Replacements in a nanobody against a YbaK-family protein, worked one by one

The target is the YbaK/aminoacyl-tRNA synthetase-associated domain-containing protein from Aliarcobacter cryaerophilus, or possibly one domain of it.
Target sequence: MCKFNKIKHKNVITCTEAVIERKISLKQELKTLLLDVNSRIIAVHIRGSDRLKIRNIKKIFKTKNIFFVEKEFLNYVNLDKGRINPWNINFCQYNLICLNIFNNKFMATNNGKFDEGIIFKTDELLKIENIILGKFGENK
Starting nanobody, numbered sequentially along the chain: QVQLQESGGGLVQAGGSLRLSCAVSGIAVSDANMYWYRQAPGKQRELVAIIIPDGDILYADSAKGRFTISRDNTKNTVYLQMDNLKPEDTAVYYCNAQKLIDHYWGQGTQVTVSS

Computed backbone of the complex, before any changes:
């Protein structure tokens, strides 16, 4: 669906490891977080340099019942921390995408593997289904 | 019942300007993500600009520096000011409001830029 530049490297799980191995800044690493919101699985996409602004997610869904998905759920869907990207999470009901991601023309993330990343045009994220744009990341 | 009505389209010479309006009823423009999209013949619909409730704005690369999205909360209206128009800007322009996951579309307004 979109054209990626692939990067082979050592295993990466965290954004700081991705900076080293993919030779990018933390602001260019796309971090995809899976949340359980009232028993619905959603994805939130923020910069690696940011922390999740959970208050704004609570406002959108009008609930305090927001949790990170458990390891058991990731195993069930054949994913793991460090292997979650916007294109391997079709089970998510929504994709919340932070607006400040689009300050970068290109972003990087994993290619569903620990040892392979992708660089993609940021506008490819706008082609993903069920997106909600907003302020979902904040400076650490 | 949410309704969106675009206006302000038309024929304009290259280098000219147009201002599109989107009058909204049934939701407050200050509470929704408000979008302008466009669709040229034979092409996919593409994003032009977004304004979110807190006032932050995103422009597509094709619109940066030439187009300005704004809103008037008292008139419940969203605008797209289009300057330095080019023939490749010729398209039907659509207003869209998003409240949560629900999207509401206007009928579109034709913009034609002659060389």
């Amino acid at each position: 669906m979109c054209k990626f530049n692939k990067i082979k490297h050592k295993n990466v799980i965290t954004c700081t490891e991705a900076v080293i191995e993919r030779k990018i800044s933390l602001k260019q690493e796309l971090k995809t977080l899976l949340l359980d919101v009232n028993s619905r699985i959603i994805a939130v996409h923020i910069r690696g340099s940011d922390r999740l602004k959970i208050r704004n997610i609570k406002k959108i869904f009008k609930t305090k019942n927001i949790f990170f998905v458990e390891k058991e759920f990731l195993n069930y869907v054949n994913l793991d921390k460090g292997r979650i990207n916007p294109w391997n999470i079709n089970f998510c009901q929504y994709n919340l995408i932070c607006l400040n991601i689009f300050n970068n023309k290109f972003m990087a993330t994993n290619n569903g593997k620990f040892d392979e990343g992708i660089i993609f045009k940021t506008d490819e994220l706008l082609k993903i289904e069920n997106i909600i744009l907003g302020k979902f990341g904040e400076n650490k | 019942q949410v309704q969106l009505q675009e206006s302000g389209g038309g024929l304009v010479q290259a280098g000219g300007s147009l201002r599109l309006s989107c009058a909204v009823s049934g939701i407050a423009v200050s509470d929704a993500n408000m979008y302008w999209y466009r669709q040229a013949p034979g092409k996919q619909r593409e994003l032009v600009a977004i304004i979110i409730p807190d006032g932050d704005i995103l422009y597509a690369d094709s619109a940066k520096g030439r187009f300005t999205i704004s809103r008037d909360n008292t008139k419940n209206t969203v605008y797209l000011q289009m300057d330095n128009l080019k023939p490749e800007d010729t398209a039907v322009y659509y207003c869209n409001a998003q409240k949560l996951i629900d999207h509401y579309w206007g009928q579109g307004t034709q913009v034609t830029v002659s060389s």
Nothing here has been tested in the laboratory: the structures are computed, and each effect is judged by how a structure prediction model scores its own interface.

Q: The first variant changes the starting design at one position in CDR2, I50→W. What does the larger aromatic side chain do?

A: It is predicted to be strongly deleterious, so I50 stays. In the starting design, the binder's I50 packs against L133, in a strand of the target. The model gives no trustworthy placement for W50, so its new contacts cannot be read. A likely reason is size: tryptophan is much bulkier than isoleucine and may not fit where I50 sits against L133.

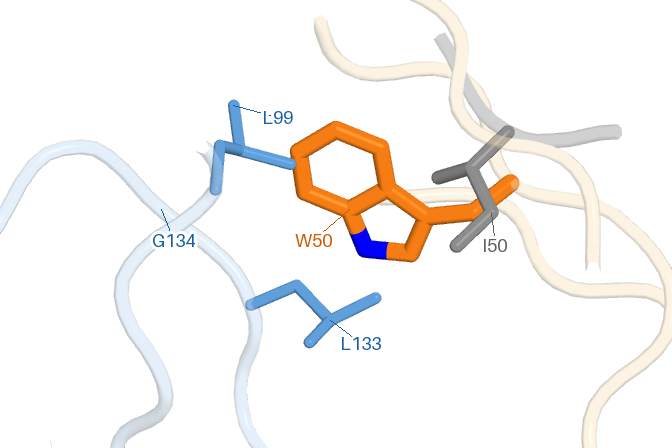
Binder replacement I50→W, with the old side chain in gray, the new one in orange and target residues L99, L133 and G134 in blue. In every panel, a dashed line is a polar contact in that particular model; the text counts only contacts that most of the models share.

Q: The next variant returns to the starting design and moves to CDR3, with Q98→L. The two side chains are similar in length, but one is polar and the other is not. How does it rank?

A: It ranks far worse, and Q98 is kept. The side chain of Q98 hydrogen-bonds to the backbone of the target's I131. Leucine cannot form that bond, which probably accounts for at least part of the loss. The modelled position of L98 is too uncertain to show what replaces it.

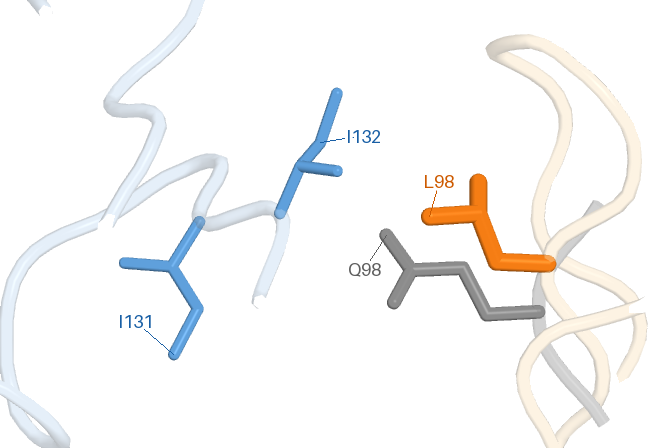
Binder replacement Q98→L beside target residues I131 and I132.

Q: L58, near the end of CDR2, is replaced next: L58→F, again on the starting design. Both side chains are hydrophobic. Is phenylalanine as good here?

A: No, the modelled interface deteriorates, though less severely than in the two variants before it. L58 packs on L99 and F102, two hydrophobic residues in the target's helices. Phenylalanine keeps the hydrophobic character but is larger and flat, so a poorer fit is a reasonable inference. The prediction for F58 is not firm enough to confirm it.

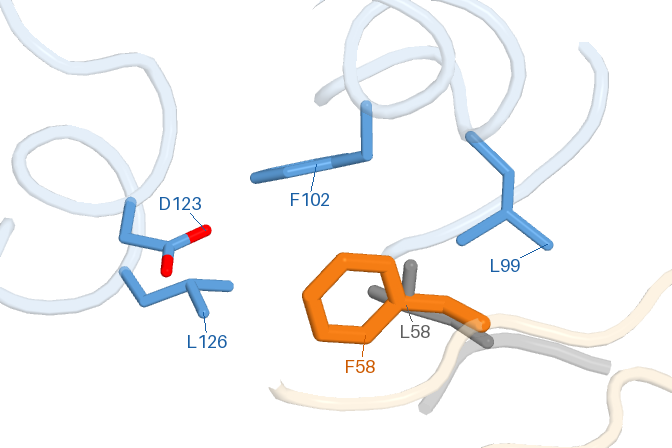
Binder replacement L58→F near target residues L99, F102, D123 and L126.

Q: Two replacements now go into the starting design together: L58→R in CDR2 and Q98→W in CDR3. What happens to the pair?

A: The pair is predicted to be strongly deleterious, and neither replacement is kept. Before the change, L58 packs on the target's L99 and F102, while Q98 hydrogen-bonds to the backbone of I131. Neither new side chain is placed reliably. Arginine brings a positive charge to a greasy contact, which probably does not help, but this variant cannot say how much of the damage belongs to each position.

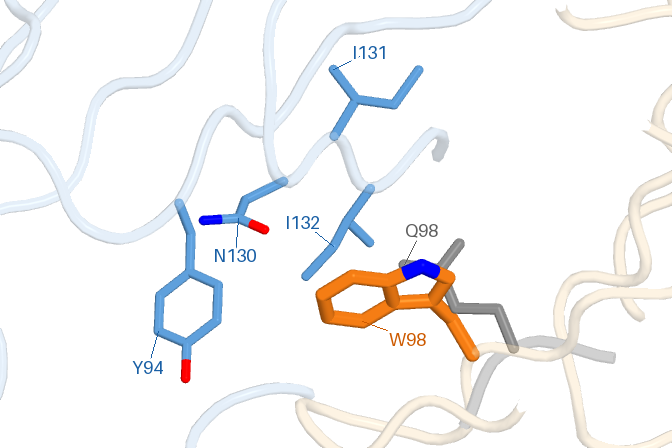
Binder replacement Q98→W near target residues Y94, N130, I131 and I132.

Q: Another pair, this time entirely within CDR2, is tried on the starting design: I52→L and L58→D. Where does it rank?

A: Far worse, so the starting design remains the best design so far. I52 packs on the target's L99 and G134, and L58 on L99 and F102. The model does not settle on a clear arrangement for L52 or D58. Placing a charged aspartate where leucine meets hydrophobic residues is a plausible cause, but the two replacements arrive together and the effect cannot be divided between them here.

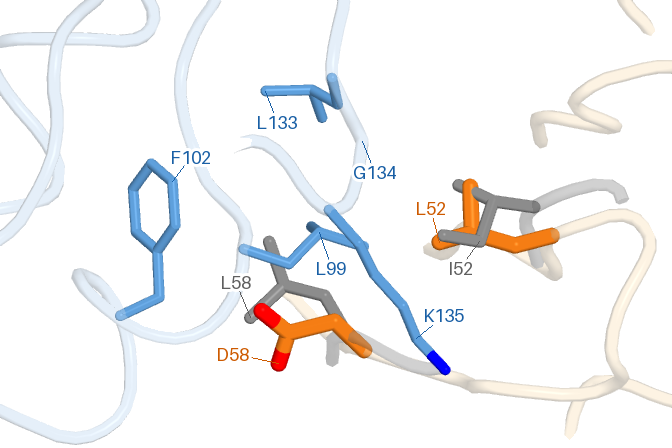
Binder replacements I52→L and L58→D near target residues L99, F102, L133, G134 and K135.

Q: The same aspartate is now tested alone on the starting design, as L58→D, with I52 left in place. Does the result change?

A: The outcome is again far worse. This variant isolates position 58 and shows that aspartate there is enough by itself for a large predicted loss. L58's packing on the target's L99 and F102 is hydrophobic, and a negative charge is a poor substitute. The new pose is uncertain, so that reason remains an inference.

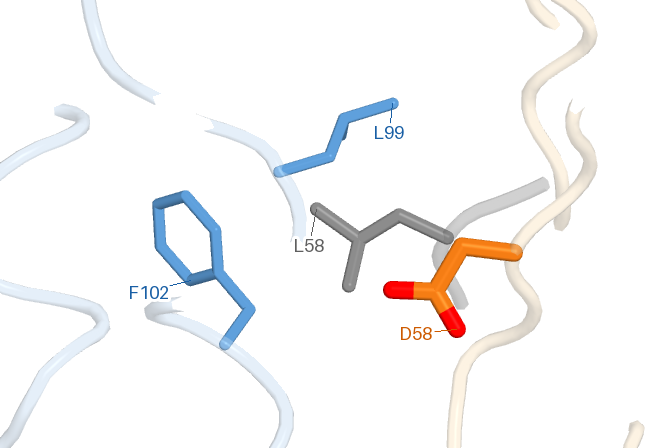
Binder replacement L58→D facing target residues L99 and F102.

Q: In CDR1, Y35→L removes an aromatic ring and its hydroxyl group from the starting design. What follows?

A: The modelled interface deteriorates, and Y35 is retained. Both the old tyrosine and the new leucine only graze the target's L133, so the direct contact explains little. The whole pose shifts, however. The binder's I50 now reaches L99 and I101 reaches I132, while I52 loses G134 and D61 gives up its salt bridge with K105, though it still packs on that lysine. Losing this charge pairing may contribute to the worse rank.

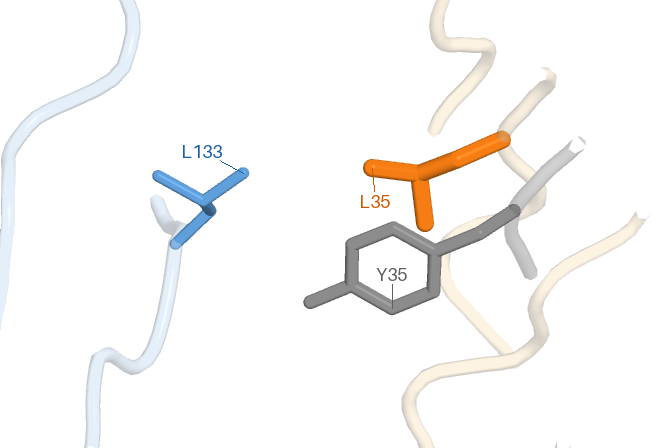
Binder replacement Y35→L beside target residue L133.

Q: Two replacements enter the starting design together: D54→S in CDR2, which removes a negative charge, and H103→F in CDR3, which adds a hydrophobic ring. How does the pair fare?

A: It is predicted to be beneficial, and both replacements are carried forward in the best design so far. D54 packs on the target's K135 and forms a salt bridge with it; S54 only brushes that lysine. H103 has no steady contact with the target, whereas F103 packs on I132. Elsewhere, Q98 trades its hydrogen bond to I131 for packing on I132, I52 loses G134, and D61 packs on D123 and bonds to it through its own backbone. The new hydrophobic contact of F103 may outweigh the lost salt bridge, but the two replacements are never separated.

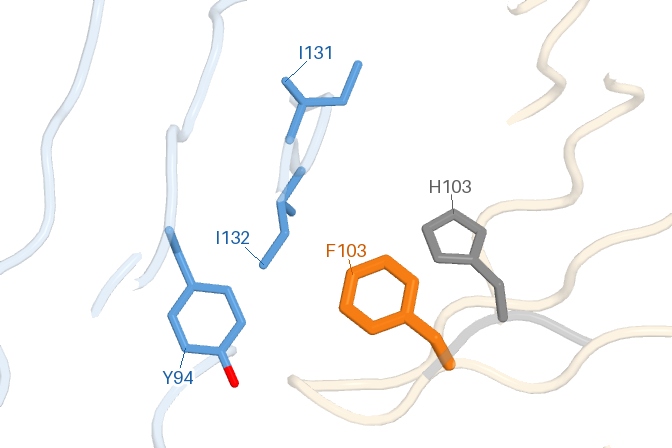
Binder replacement H103→F near target residues Y94, I131 and I132.

Q: With S54 and F103 in place, L100→A shortens a hydrophobic side chain in CDR3. Does the interface suffer?

A: On the contrary, the variant ranks better and A100 is carried forward. L100 packs on the target's I60 and K62, while A100 makes only slight contact with I60, K62 and I132. Less contact does not explain a gain. Perhaps a smaller side chain simply fits this spot more comfortably, but the contacts do not prove it.

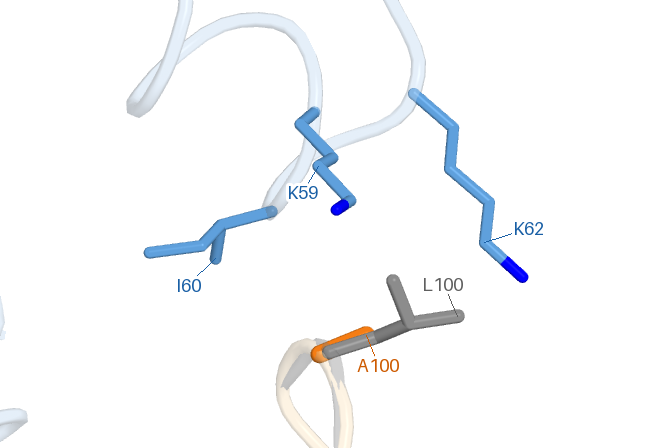
Binder replacement L100→A near target residues K59, I60 and K62.

Q: The best design so far now receives two replacements, N33→T in CDR1 and I101→V in CDR3. Both are modest in size. Is the effect modest too?

A: It is not: the pair ranks far worse and is dropped. The side chain of N33 hydrogen-bonds to the backbone of the target's L133, and T33 is left with only a faint contact there. V101 still packs on F61 and Y94, just as I101 does. D61 also loses its backbone hydrogen bond to D123. The lost polar contacts are a likely factor, but the pairing leaves the share of each replacement open.

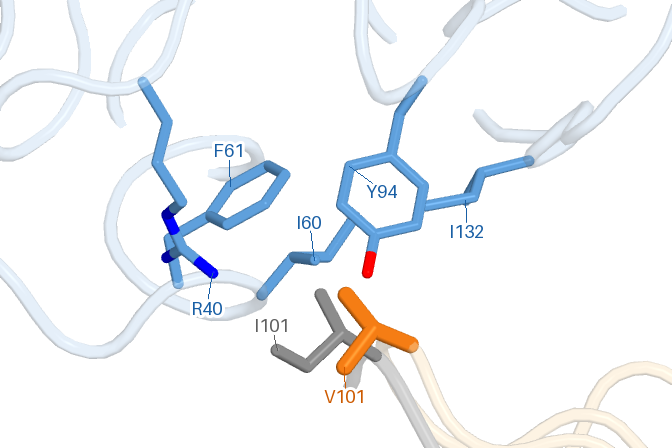
Binder replacement I101→V near target residues R40, I60, F61, Y94 and I132.

Q: Two CDR3 positions change together on the best design so far: Q98→I and I101→F. Both new side chains are hydrophobic. What does the model make of them?

A: It ranks the variant far worse, even though many contacts increase. I98 packs on the target's I132, as Q98 does. F101 keeps F61 and Y94, adds V37 and R40, and gains a hydrogen bond from its backbone to Y94. F103 also reaches Y94 and N130, and the side chain of Y35 bonds to the backbone of I131. The only listed loss is I52's packing on K135. The contacts therefore do not account for so large a drop, and the two replacements cannot be told apart.

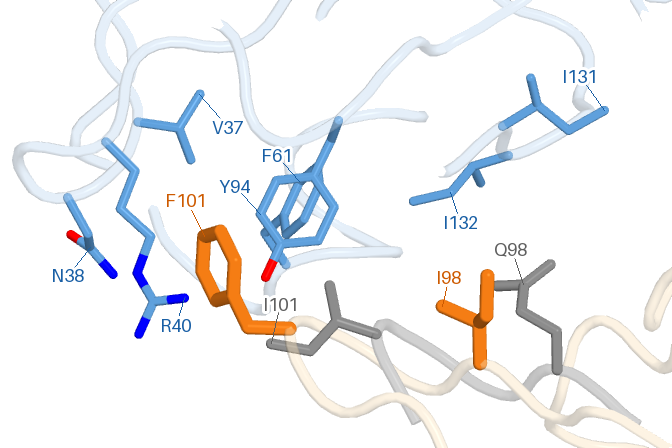
Binder replacements Q98→I and I101→F near target residues V37, N38, R40, F61, Y94, I131 and I132.

Q: Position 101 is now changed alone on the best design so far, with I101→P. Can proline stand in for isoleucine?

A: The replacement is predicted to be strongly deleterious, and I101 stays. I101 packs on the target's F61 and Y94. P101 keeps Y94, and its backbone hydrogen-bonds to that residue, but it loses F61. Around it, L58 gains L126 and F103 gains Y94, while I52 loses K135. Proline's smaller, rigid ring probably replaces isoleucine's hydrophobic reach poorly.

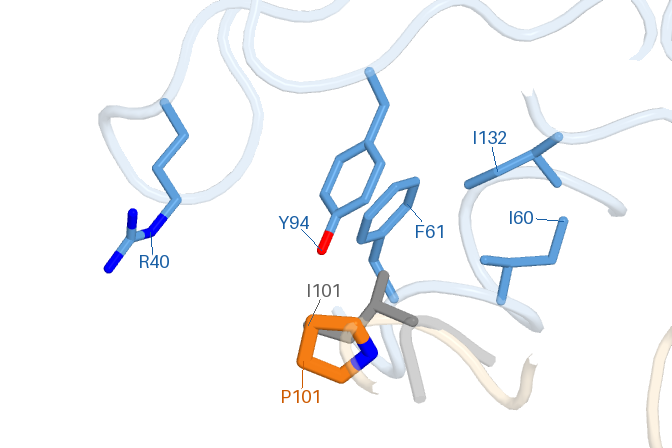
Binder replacement I101→P near target residues R40, I60, F61, Y94 and I132.

Q: In CDR2, I52→L and L58→F go into the best design so far together, all hydrophobic for hydrophobic. Is the exchange neutral?

A: Far from it: the modelled interface deteriorates badly. L52 still packs on the target's L99 but no longer on K135. F58 keeps both L99 and F102, the same partners as L58. The contact changes are small beside the drop in rank. The larger ring at 58 may fit less well, in line with the earlier test of phenylalanine alone, but the part played by L52 is unknown.

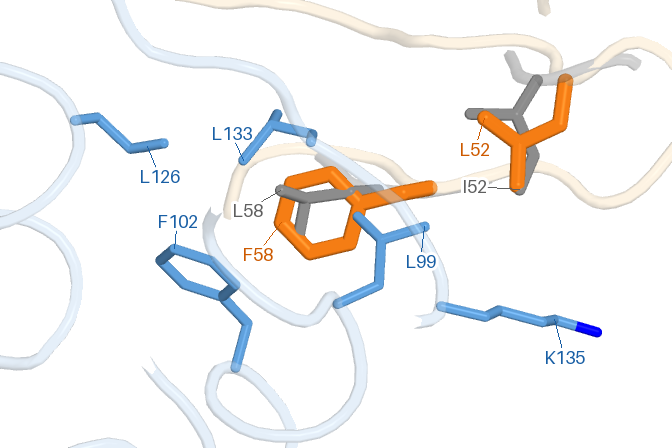
Binder replacements I52→L and L58→F near target residues L99, F102, L126, L133 and K135.

Q: L58→G removes the side chain at position 58 from the best design so far. How much does that matter?

A: A great deal, by this prediction: the variant ranks far worse. L58 packs on the target's L99 and F102, and G58 has no lasting contact with the target. Y35 gains packing on L133, which does not make up for the loss. The simplest inference is that the interface needs the hydrophobic side chain at 58.

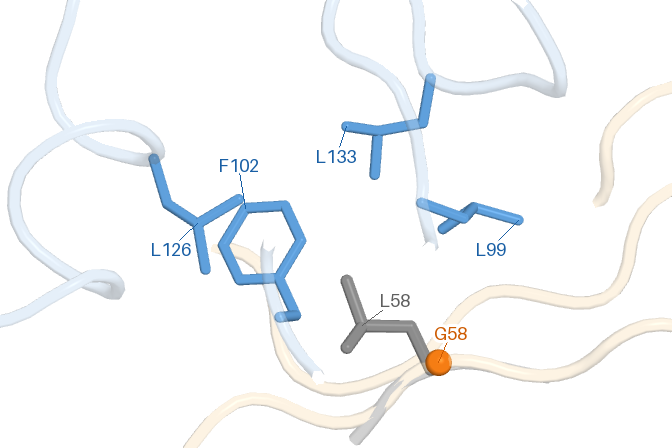
Binder replacement L58→G near target residues L99, F102, L126 and L133.

Q: Position 100 in CDR3 is revisited on the best design so far, with A100→G removing the last of its side chain. Which way does the rank move?

A: It ranks better, and G100 is carried forward. A100 lightly touches the target's I60, K62 and I132; G100 lightly touches only I60 and I132. Contact again falls as the rank rises, so contacts do not explain the gain. A preference for a small residue at this position would fit the result.

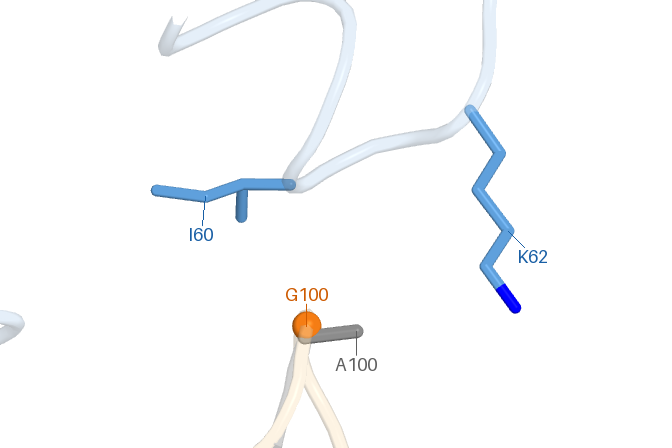
Binder replacement A100→G near target residues I60 and K62.

The best design overall carries D54→S, L100→G and H103→F, and it ranks far better than the starting design.
Final sequence: QVQLQESGGGLVQAGGSLRLSCAVSGIAVSDANMYWYRQAPGKQRELVAIIIPSGDILYADSAKGRFTISRDNTKNTVYLQMDNLKPEDTAVYYCNAQKGIDFYWGQGTQVTVSS

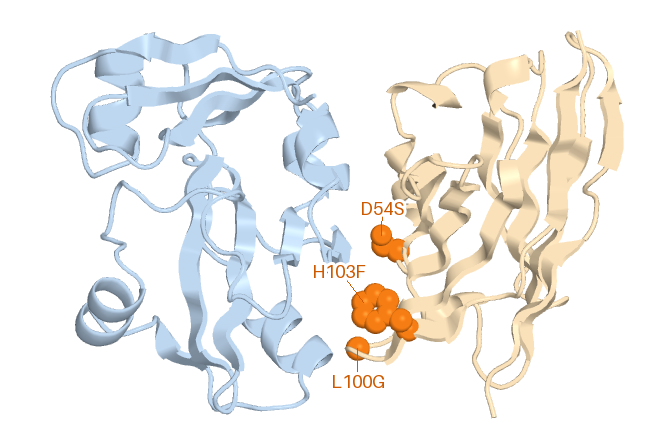
The whole final complex, with the target in pale blue, the binder in pale orange and the side chains that differ from the start as orange spheres.

What does this target want from a binder? The predictions favor a hydrophobic core in CDR2. Leucine at 58 suits the target's L99 and F102 best: phenylalanine ranks worse, while aspartate and glycine rank far worse. Isoleucine at 50, against L133, should not become tryptophan. I52 packs on L99 and K135, but leucine there is tried only alongside changes at 58, so its own effect is unknown.

In CDR3, the predictions favor isoleucine at 101, against F61 and Y94. Proline alone is strongly unfavorable; valine and phenylalanine fail only in pairs. Glutamine at 98 is also worth keeping, since leucine alone ranks far worse. Its hydrogen bond to I131 is absent from the final design, where it packs on I132, so that bond cannot be the whole explanation. Position 100 favors a small residue, with glycine ahead of alanine and alanine ahead of leucine. Phenylalanine at 103 offers hydrophobic contact with I132, though its benefit is seen only together with D54→S.

Polar contacts matter at the edges. N33 and Y35 both hydrogen-bond through their side chains to the backbone of L133 in the final model; leucine at 35 ranks worse, and threonine at 33 fails in a pair. D56 keeps a salt bridge with K135, which may be why the aspartate at 54 can be spared, although D56 itself is untested. Above all, the predictions advise against putting charge or empty space at 58, bulk at 50, or proline at 101, and against assuming that more contacts mean a better interface.